# Side-chain swaps in a minibinder against a ClpX-type ZB domain protein

The target was a ClpX-type ZB domain-containing protein from Planctomycetota, possibly a single domain of it: MAPMQRNENGQVVISCDFCGTDWDQVRPMIEGHRGSVICLDCVKQAIADESAPPSQYSCTMCIRDQLPTKLKQWEPSPRPPAANPTAIICHDCLQQASQAFHRDNDVPWSKPQ

The starting minibinder had 91 residues: MSIEELEREVRREIERLIRRVPRDDPNYDEIMRLFEEMKRTRDVYEFQSILRRLRRLLVEILSESSPESRQLLNILIRLYFRYQGYFFMNN

Co-folded model of the target and the binder:
């Protein structure tokens, strides 16, 4: 699988792990561990749709493995073909990404309560 | 890598890019003002805001100017995302 932060034809291309959409210089995106990336649109979807997973899982954004089913998560449904095929974000990382966007004065978005 | 080391790399890269901006560019004075403010700030959120503004201006001016400028911009873009990641990892 190609990394989400990569060089293509002499240009840096950065894509969201969860939707596969390329960064257009404007849309808010944030880097997690090991070059993982989530965009604001996916954060919004994840806040709305996170749920208890059926089995233990690995989080793309913090790279922790064997996370318990009591820790809510989100993955895209349906999963876009360009997205990372194993991308899952745990609730802890979703809160961290939400807070980072919320505190960014240049992102016109506020974390829901 | 520490946030201070990352900030030093950002400033070095922006200085390299500024040398390629034509001195008669309408945004030259704004870029210089922002860079001086970047060197003085001690607040990571203020640094982030200034970095975003400088990146946008430098990309607009230099993205189609030469392959060398494009490579410098690519480095700045990667540093920008690494700086953004600081807030994710430290919240």
């Amino acid at each position: 699988m190609a990394p989400m932060q990569r060089n293509e034809n002499g240009q840096v291309v950065i894509s969201c792990d969860f939707c596969g959409t390329d960064w257009d210089q404007v849309r808010p995106m944030i880097e997690g561990h090991r070059g993982s990336v989530i965009c604001l649109d996916c954060v919004k979807q994840a806040i709305a749709d996170e749920s208890a997973p059926p089995s233990q899982y690995s989080c793309t954004m913090c790279i922790r493995d064997q996370l318990p089913t009591k820790l809510k998560q989100w993955e895209p449904s349906p999963r876009p073909p360009a997205a990372n095929p194993t991308a899952i974000i745990c609730h802890d990382c979703l809160q961290q990404a939400s807070q980072a966007f919320h505190r960014d004065n240049d992102v016109p978005w506020s974390k829901p309560q | 890598m520490s946030i201070e080391e990352l900030e030093r790399e950002v400033r070095r890269e922006i200085e390299r890019l500024i040398r390629r901006v034509p001195r008669d560019d309408p945004n030259y004075d704004e870029i210089m003002r922002l860079f001086e403010e970047m060197k003085r700030t001690r607040d990571v959120y203020e640094f982030q805001s200034i970095l975003r503004r400088l990146r946008r201006l430098l990309v607009e001016i230099l993205s189609e100017s030469s392959p060398e400028s494009r490579q410098l911009l690519n480095i700045l873009i990667r540093l920008y995302f690494r700086y953004q990641g600081y807030f994710f990892m430290n919240n």

The site on the target included strand residues V12, I14 and M29 to H33, a loop bearing W23, a helix running through C93 to R103, and an acidic loop with D104 and D106. The binder faced it with helices 3 and 4.

All structures and changes in binding described here came from computation, not from experiment. Each step made one swap in the parent sequence, meaning the best design up to that point.

## 1. N74L

Binder N74, on helix 4, hydrogen-bonded to the backbone of target G10 and V12 and lay against Q11 and V12. Introducing N74L lowered predicted binding, and the swap was dropped. Leucine kept only the V12 contact. Its side chain cannot form hydrogen bonds, which probably explained the loss.

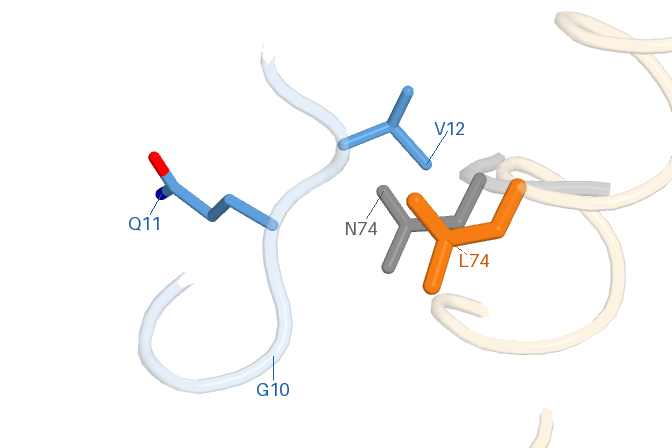
N74L is shown with the old side chain in gray, the new one in orange, and target G10, Q11 and V12 in blue. These views use one predicted model apiece and draw its polar contacts as dashes; the description keeps to bonds found in a majority of the models.

## 2. Q84T

Binder Q84, on helix 4, only grazed target M29, I30 and D104. Once Q84T was made, the binder was predicted to grip about as tightly as the parent sequence, which stayed in place. Threonine just brushed I30, so one marginal contact seemed to have replaced another.

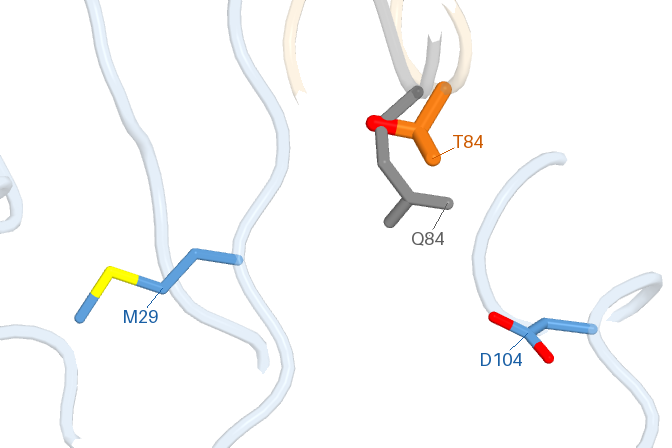
Q84T is shown with target M29 and D104.

## 3. M89R

Binder M89, near the end of helix 4, rested on target G32 and H33. Versus the parent sequence, M89R bound better in the prediction and was carried forward. Arginine kept both contacts and added a salt bridge to target E31. Its long chain probably stood in for methionine while its charged tip reached the acid.

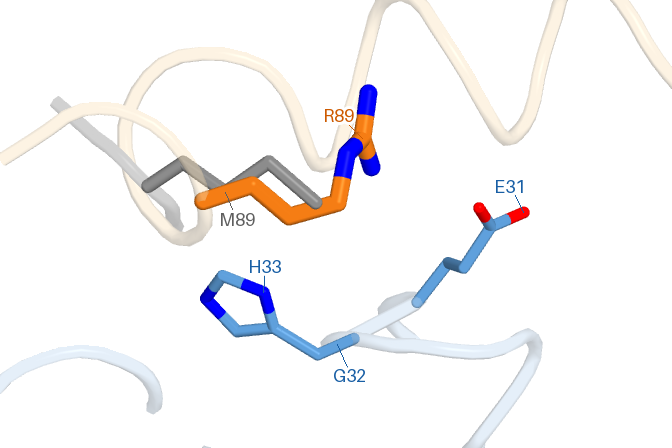
M89R is shown with target E31, G32 and H33.

## 4. N91Q

N91, the binder's C-terminal residue, lightly touched target Q96. Introducing N91Q left predicted binding about the same, and it was not kept. Glutamine met Q96 just as faintly, so a longer amide apparently offered little.

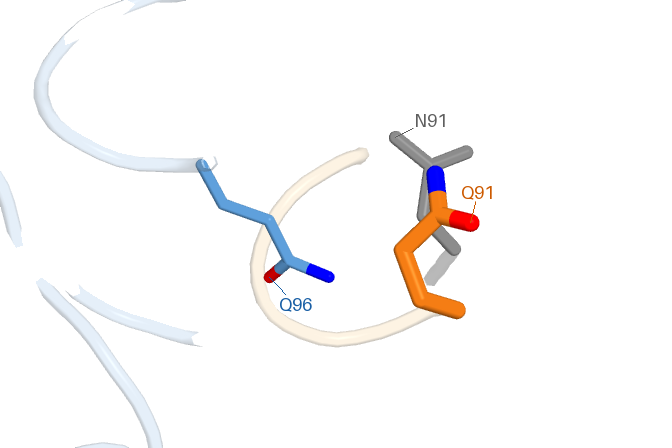
N91Q is shown with target Q96.

## 5. E64G

Binder E64 sat in a loop and had no lasting contact with the target. With E64G made, the modelled grip was about as tight as that of the parent sequence, and E64 was retained. Glycine made no stable contact either, as suited a position outside the interface.

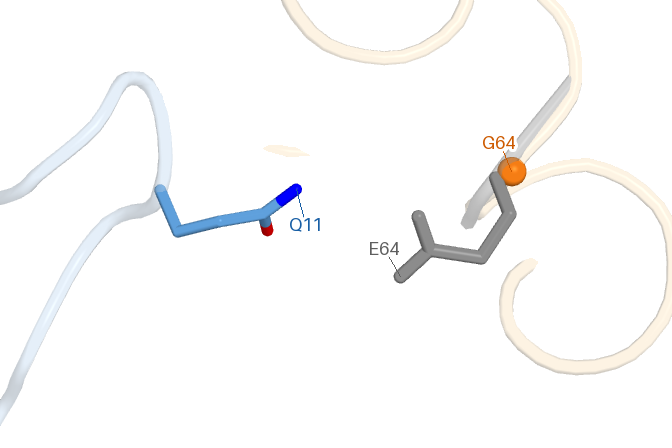
E64G is shown with target Q11.

## 6. F81Y

Binder F81, on helix 4, nestled among target I14, W23 and M29. Versus the parent sequence, F81Y was predicted to bind far worse and was discarded. The variant could not be placed reliably on the target, so its contacts were unknown. One plausible cause was the cost of burying a hydroxyl in a hydrophobic patch.

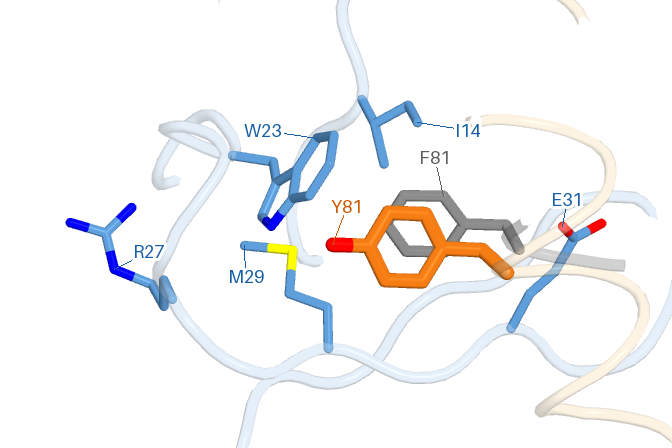
F81Y is shown with target I14, W23, R27, M29 and E31.

## 7. Q84T

In the parent sequence, which now carried M89R, binder Q84 hydrogen-bonded to the backbone of target M29 and leaned on I30. Introducing Q84T here raised predicted binding, and the swap was kept. Threonine only skimmed I30, while binder R70 gained a contact with target G10. These contacts did not readily explain the gain. The same swap had been neutral in step 2, suggesting that its effect depended on the surrounding sequence.

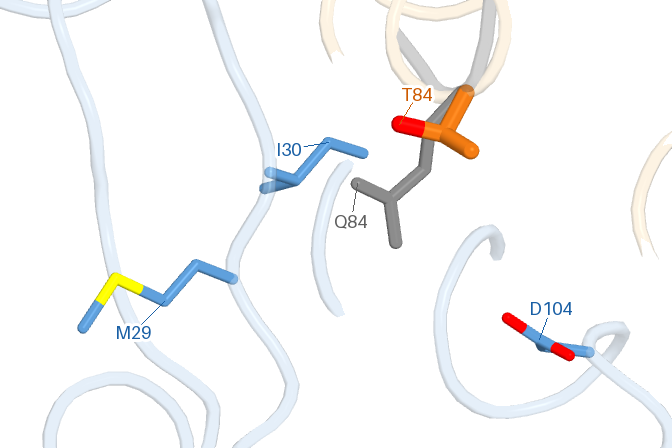
Q84T is shown with target M29, I30 and D104.

## 8. Y80N

Binder Y80, on helix 4, lay against target W23. Once Y80N was made, the binder was expected to grip more loosely than the parent sequence, so tyrosine stayed. Asparagine held no lasting contact with the target, and was probably too short and polar to cover the tryptophan ring.

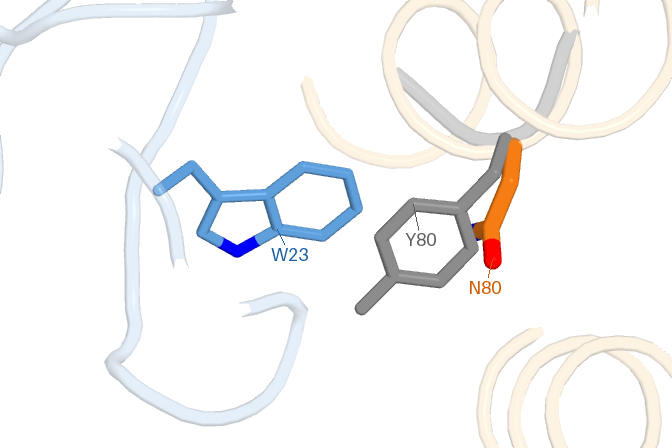
Y80N is shown with target W23.

## 9. R70E

Binder R70, early in helix 4, rested against target G10 and Q11. Versus the parent sequence, R70E bound far worse in the prediction and was rejected. Glutamate hydrogen-bonded to Q11, but contacts disappeared elsewhere, including the bond from binder R55 to the target Q25 backbone and the salt bridge from binder R89 to target E31. A negative charge may have been unwelcome on a target with many acidic residues, although the local contacts showed no direct repulsion.

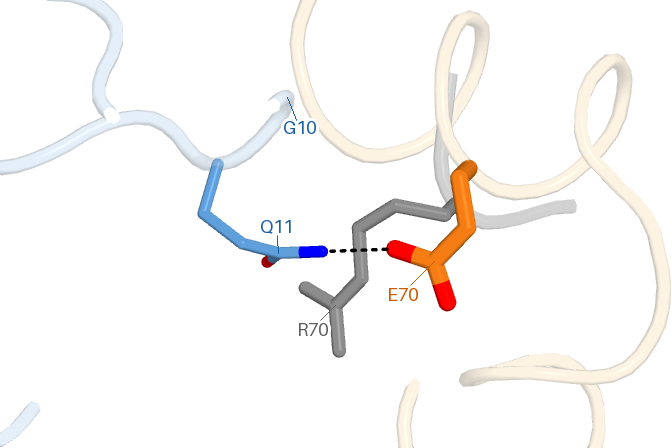
R70E is shown with target G10 and Q11.

## 10. R70Q

Binder R70, still against target G10 and Q11, was next swapped for glutamine. Introducing R70Q left predicted binding intact, and the parent sequence was unchanged. Glutamine kept the Q11 contact. Read with step 9, this suggested that gaining a negative charge mattered more than losing the positive one.

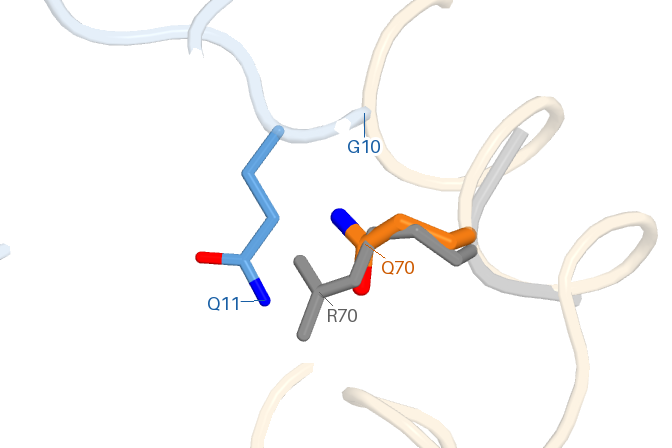
R70Q is shown with target G10 and Q11.

## 11. Q48R

Binder Q48, on helix 3, hydrogen-bonded to target D104. With Q48R made, the computed grip was far looser than that of the parent sequence, and the swap was dropped. Arginine touched D104 but formed neither a hydrogen bond nor a salt bridge. It may have been too long to align with the acid, which was already paired with binder R52.

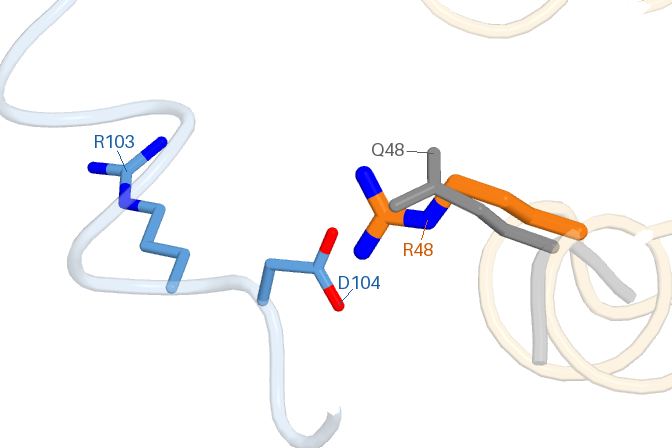
Q48R is shown with target R103 and D104.

## 12. F87I

Binder F87, on helix 4, had no consistent contact with the target. Versus the parent sequence, F87I was predicted to bind better and was carried forward. Isoleucine settled against target A100. Binder T84 now pressed on target I30 and hydrogen-bonded to the E31 backbone, and the backbone of binder Y45 bonded to target N105. The smaller side chain may have let the helix seat more closely, outweighing binder R89's loss of its salt bridge to target E31 and its contact with G32.

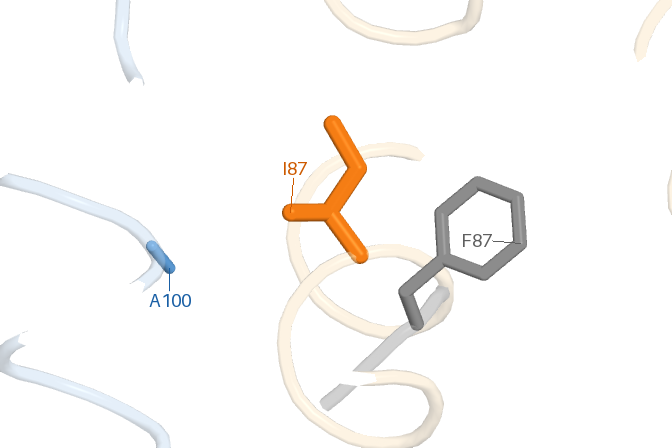
F87I is shown with target A100.

## 13. F81W

Binder F81 now touched target E31 as well as I14, W23 and M29. Introducing F81W lowered predicted binding, so phenylalanine stayed. Tryptophan kept those contacts and also reached target I30 and V37, but binder I77 came away from target W23, and binder N74 lost its bond to the target V12 backbone. The larger ring probably wedged that part of helix 4 away from the target.

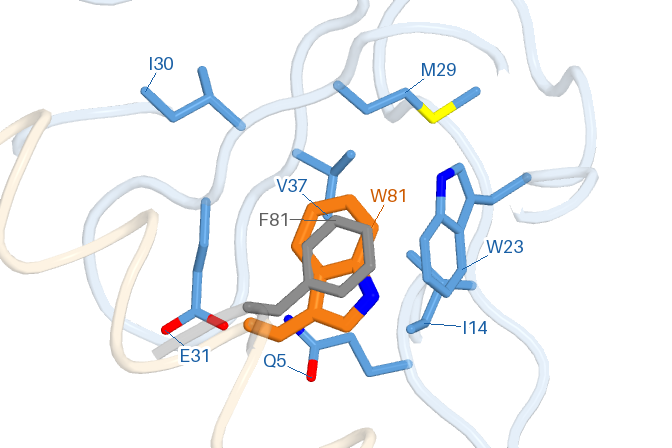
F81W is shown with target Q5, I14, W23, M29, I30, E31 and V37.

## 14. T84V

Binder T84 sat on target I30 and hydrogen-bonded to the E31 backbone. Once T84V was made, the binder was predicted to hold the target more loosely than the parent sequence did, and threonine was retained. Valine kept the I30 contact but lost the bond. Because the two side chains are nearly the same shape, the missing hydroxyl was the likely cause.

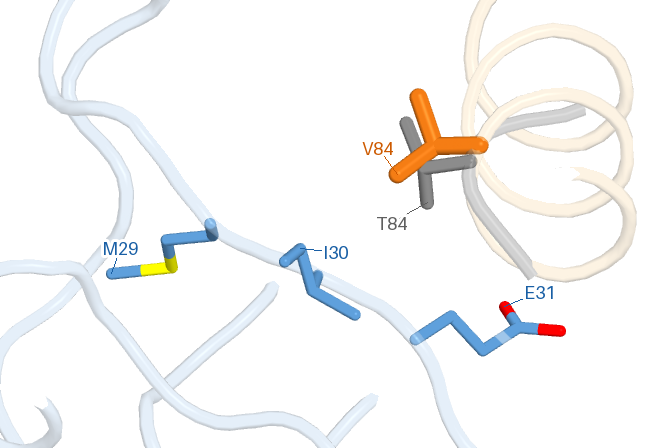
T84V is shown with target M29, I30 and E31.

## 15. R55H

Binder R55, on helix 3, lay against target W23 and hydrogen-bonded to both the side chain and backbone of Q25. Versus the parent sequence, R55H bound about equally well in the prediction and was not adopted. Histidine lost the backbone bond but kept the other contacts, which was apparently enough.

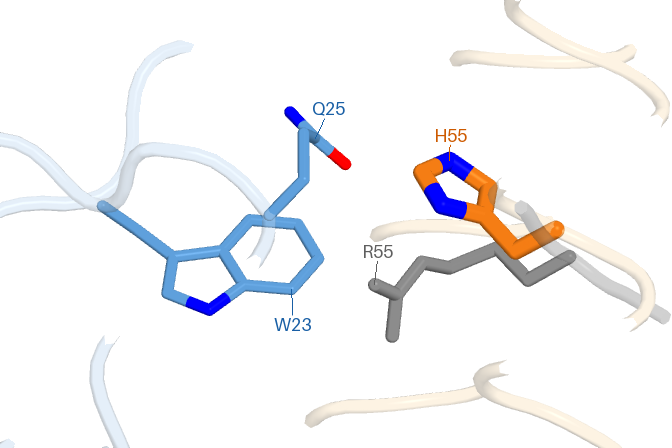
R55H is shown with target W23 and Q25.

## 16. R89Y

By this point, binder R89 rested only on target H33. Introducing R89Y sharply lowered predicted binding, and the swap was discarded. Tyrosine touched target G32 and H33 and hydrogen-bonded to the M61 backbone. However, the backbones of binder Y45 and F88 lost their bonds to target N105 and Q96 respectively, and binder N91 left target A100. Fitting the rigid ring may have displaced the end of the helix.

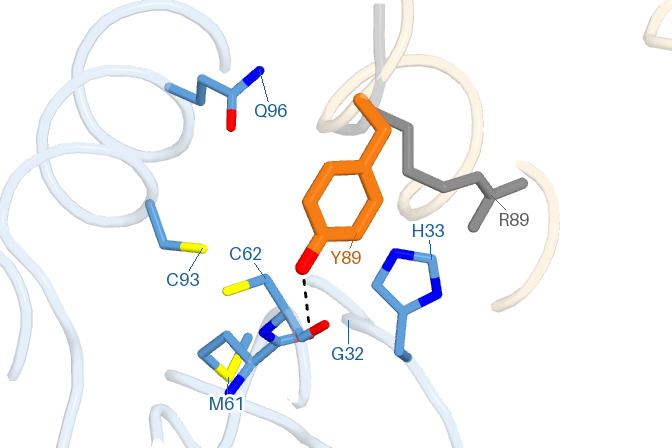
R89Y is shown with target G32, H33, M61, C62, C93 and Q96.

## 17. G85P

Binder G85, within helix 4, made only glancing contact with target E31. With G85P made, the predicted grip was far looser than that of the parent sequence, and glycine stayed. No reliable bound arrangement emerged. Proline lacks the backbone NH that a helix needs, so it probably distorted the segment carrying much of the interface.

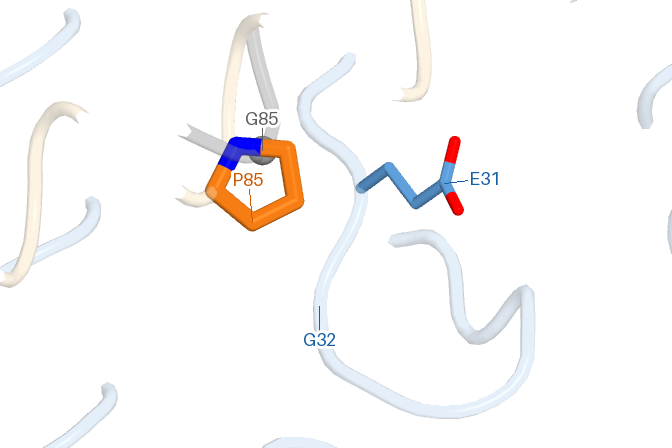
G85P is shown with target E31 and G32.

## The resulting design

The best design carried Q84T/F87I/M89R and was predicted to bind far better than the start, with a confidently modelled interface.

Its sequence was: MSIEELEREVRREIERLIRRVPRDDPNYDEIMRLFEEMKRTRDVYEFQSILRRLRRLLVEILSESSPESRQLLNILIRLYFRYTGYIFRNN

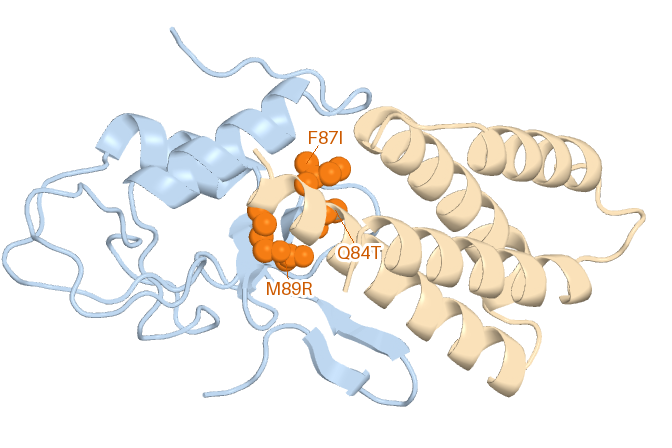
The whole final complex is shown with the target in pale blue, the binder in pale orange and the Q84T/F87I/M89R side chains as orange spheres.

## What the predictions favored

The predictions favored a hydrophobic center on binder helix 4, with F81 against target I14, W23 and M29, and I77 and Y80 also covering W23. Position 81 preferred phenylalanine to both tyrosine and tryptophan. Further along, the favored binder residues were threonine at 84 for the target E31 backbone, isoleucine at 87 for target A100, and arginine at 89 beside target H33. Binder F88 spanned the target's strand and helix, but was never varied.

Around that center, the predictions favored well-placed hydrogen bonds, from binder N74 to the target G10 and V12 backbone and from binder Q48 to target D104. Binder S49 and R52, also untested, engaged the same acidic loop. Binder positions 55, 64 and 91 tolerated the swaps tried, and 70 accepted arginine or glutamine.

The changes to avoid in the binder were an acid at 70, arginine at 48, loss of the hydrogen-bonding group at 74 or 84, a small polar residue at 80, a hydroxyl or larger ring at 81, proline at 85 and tyrosine at 89.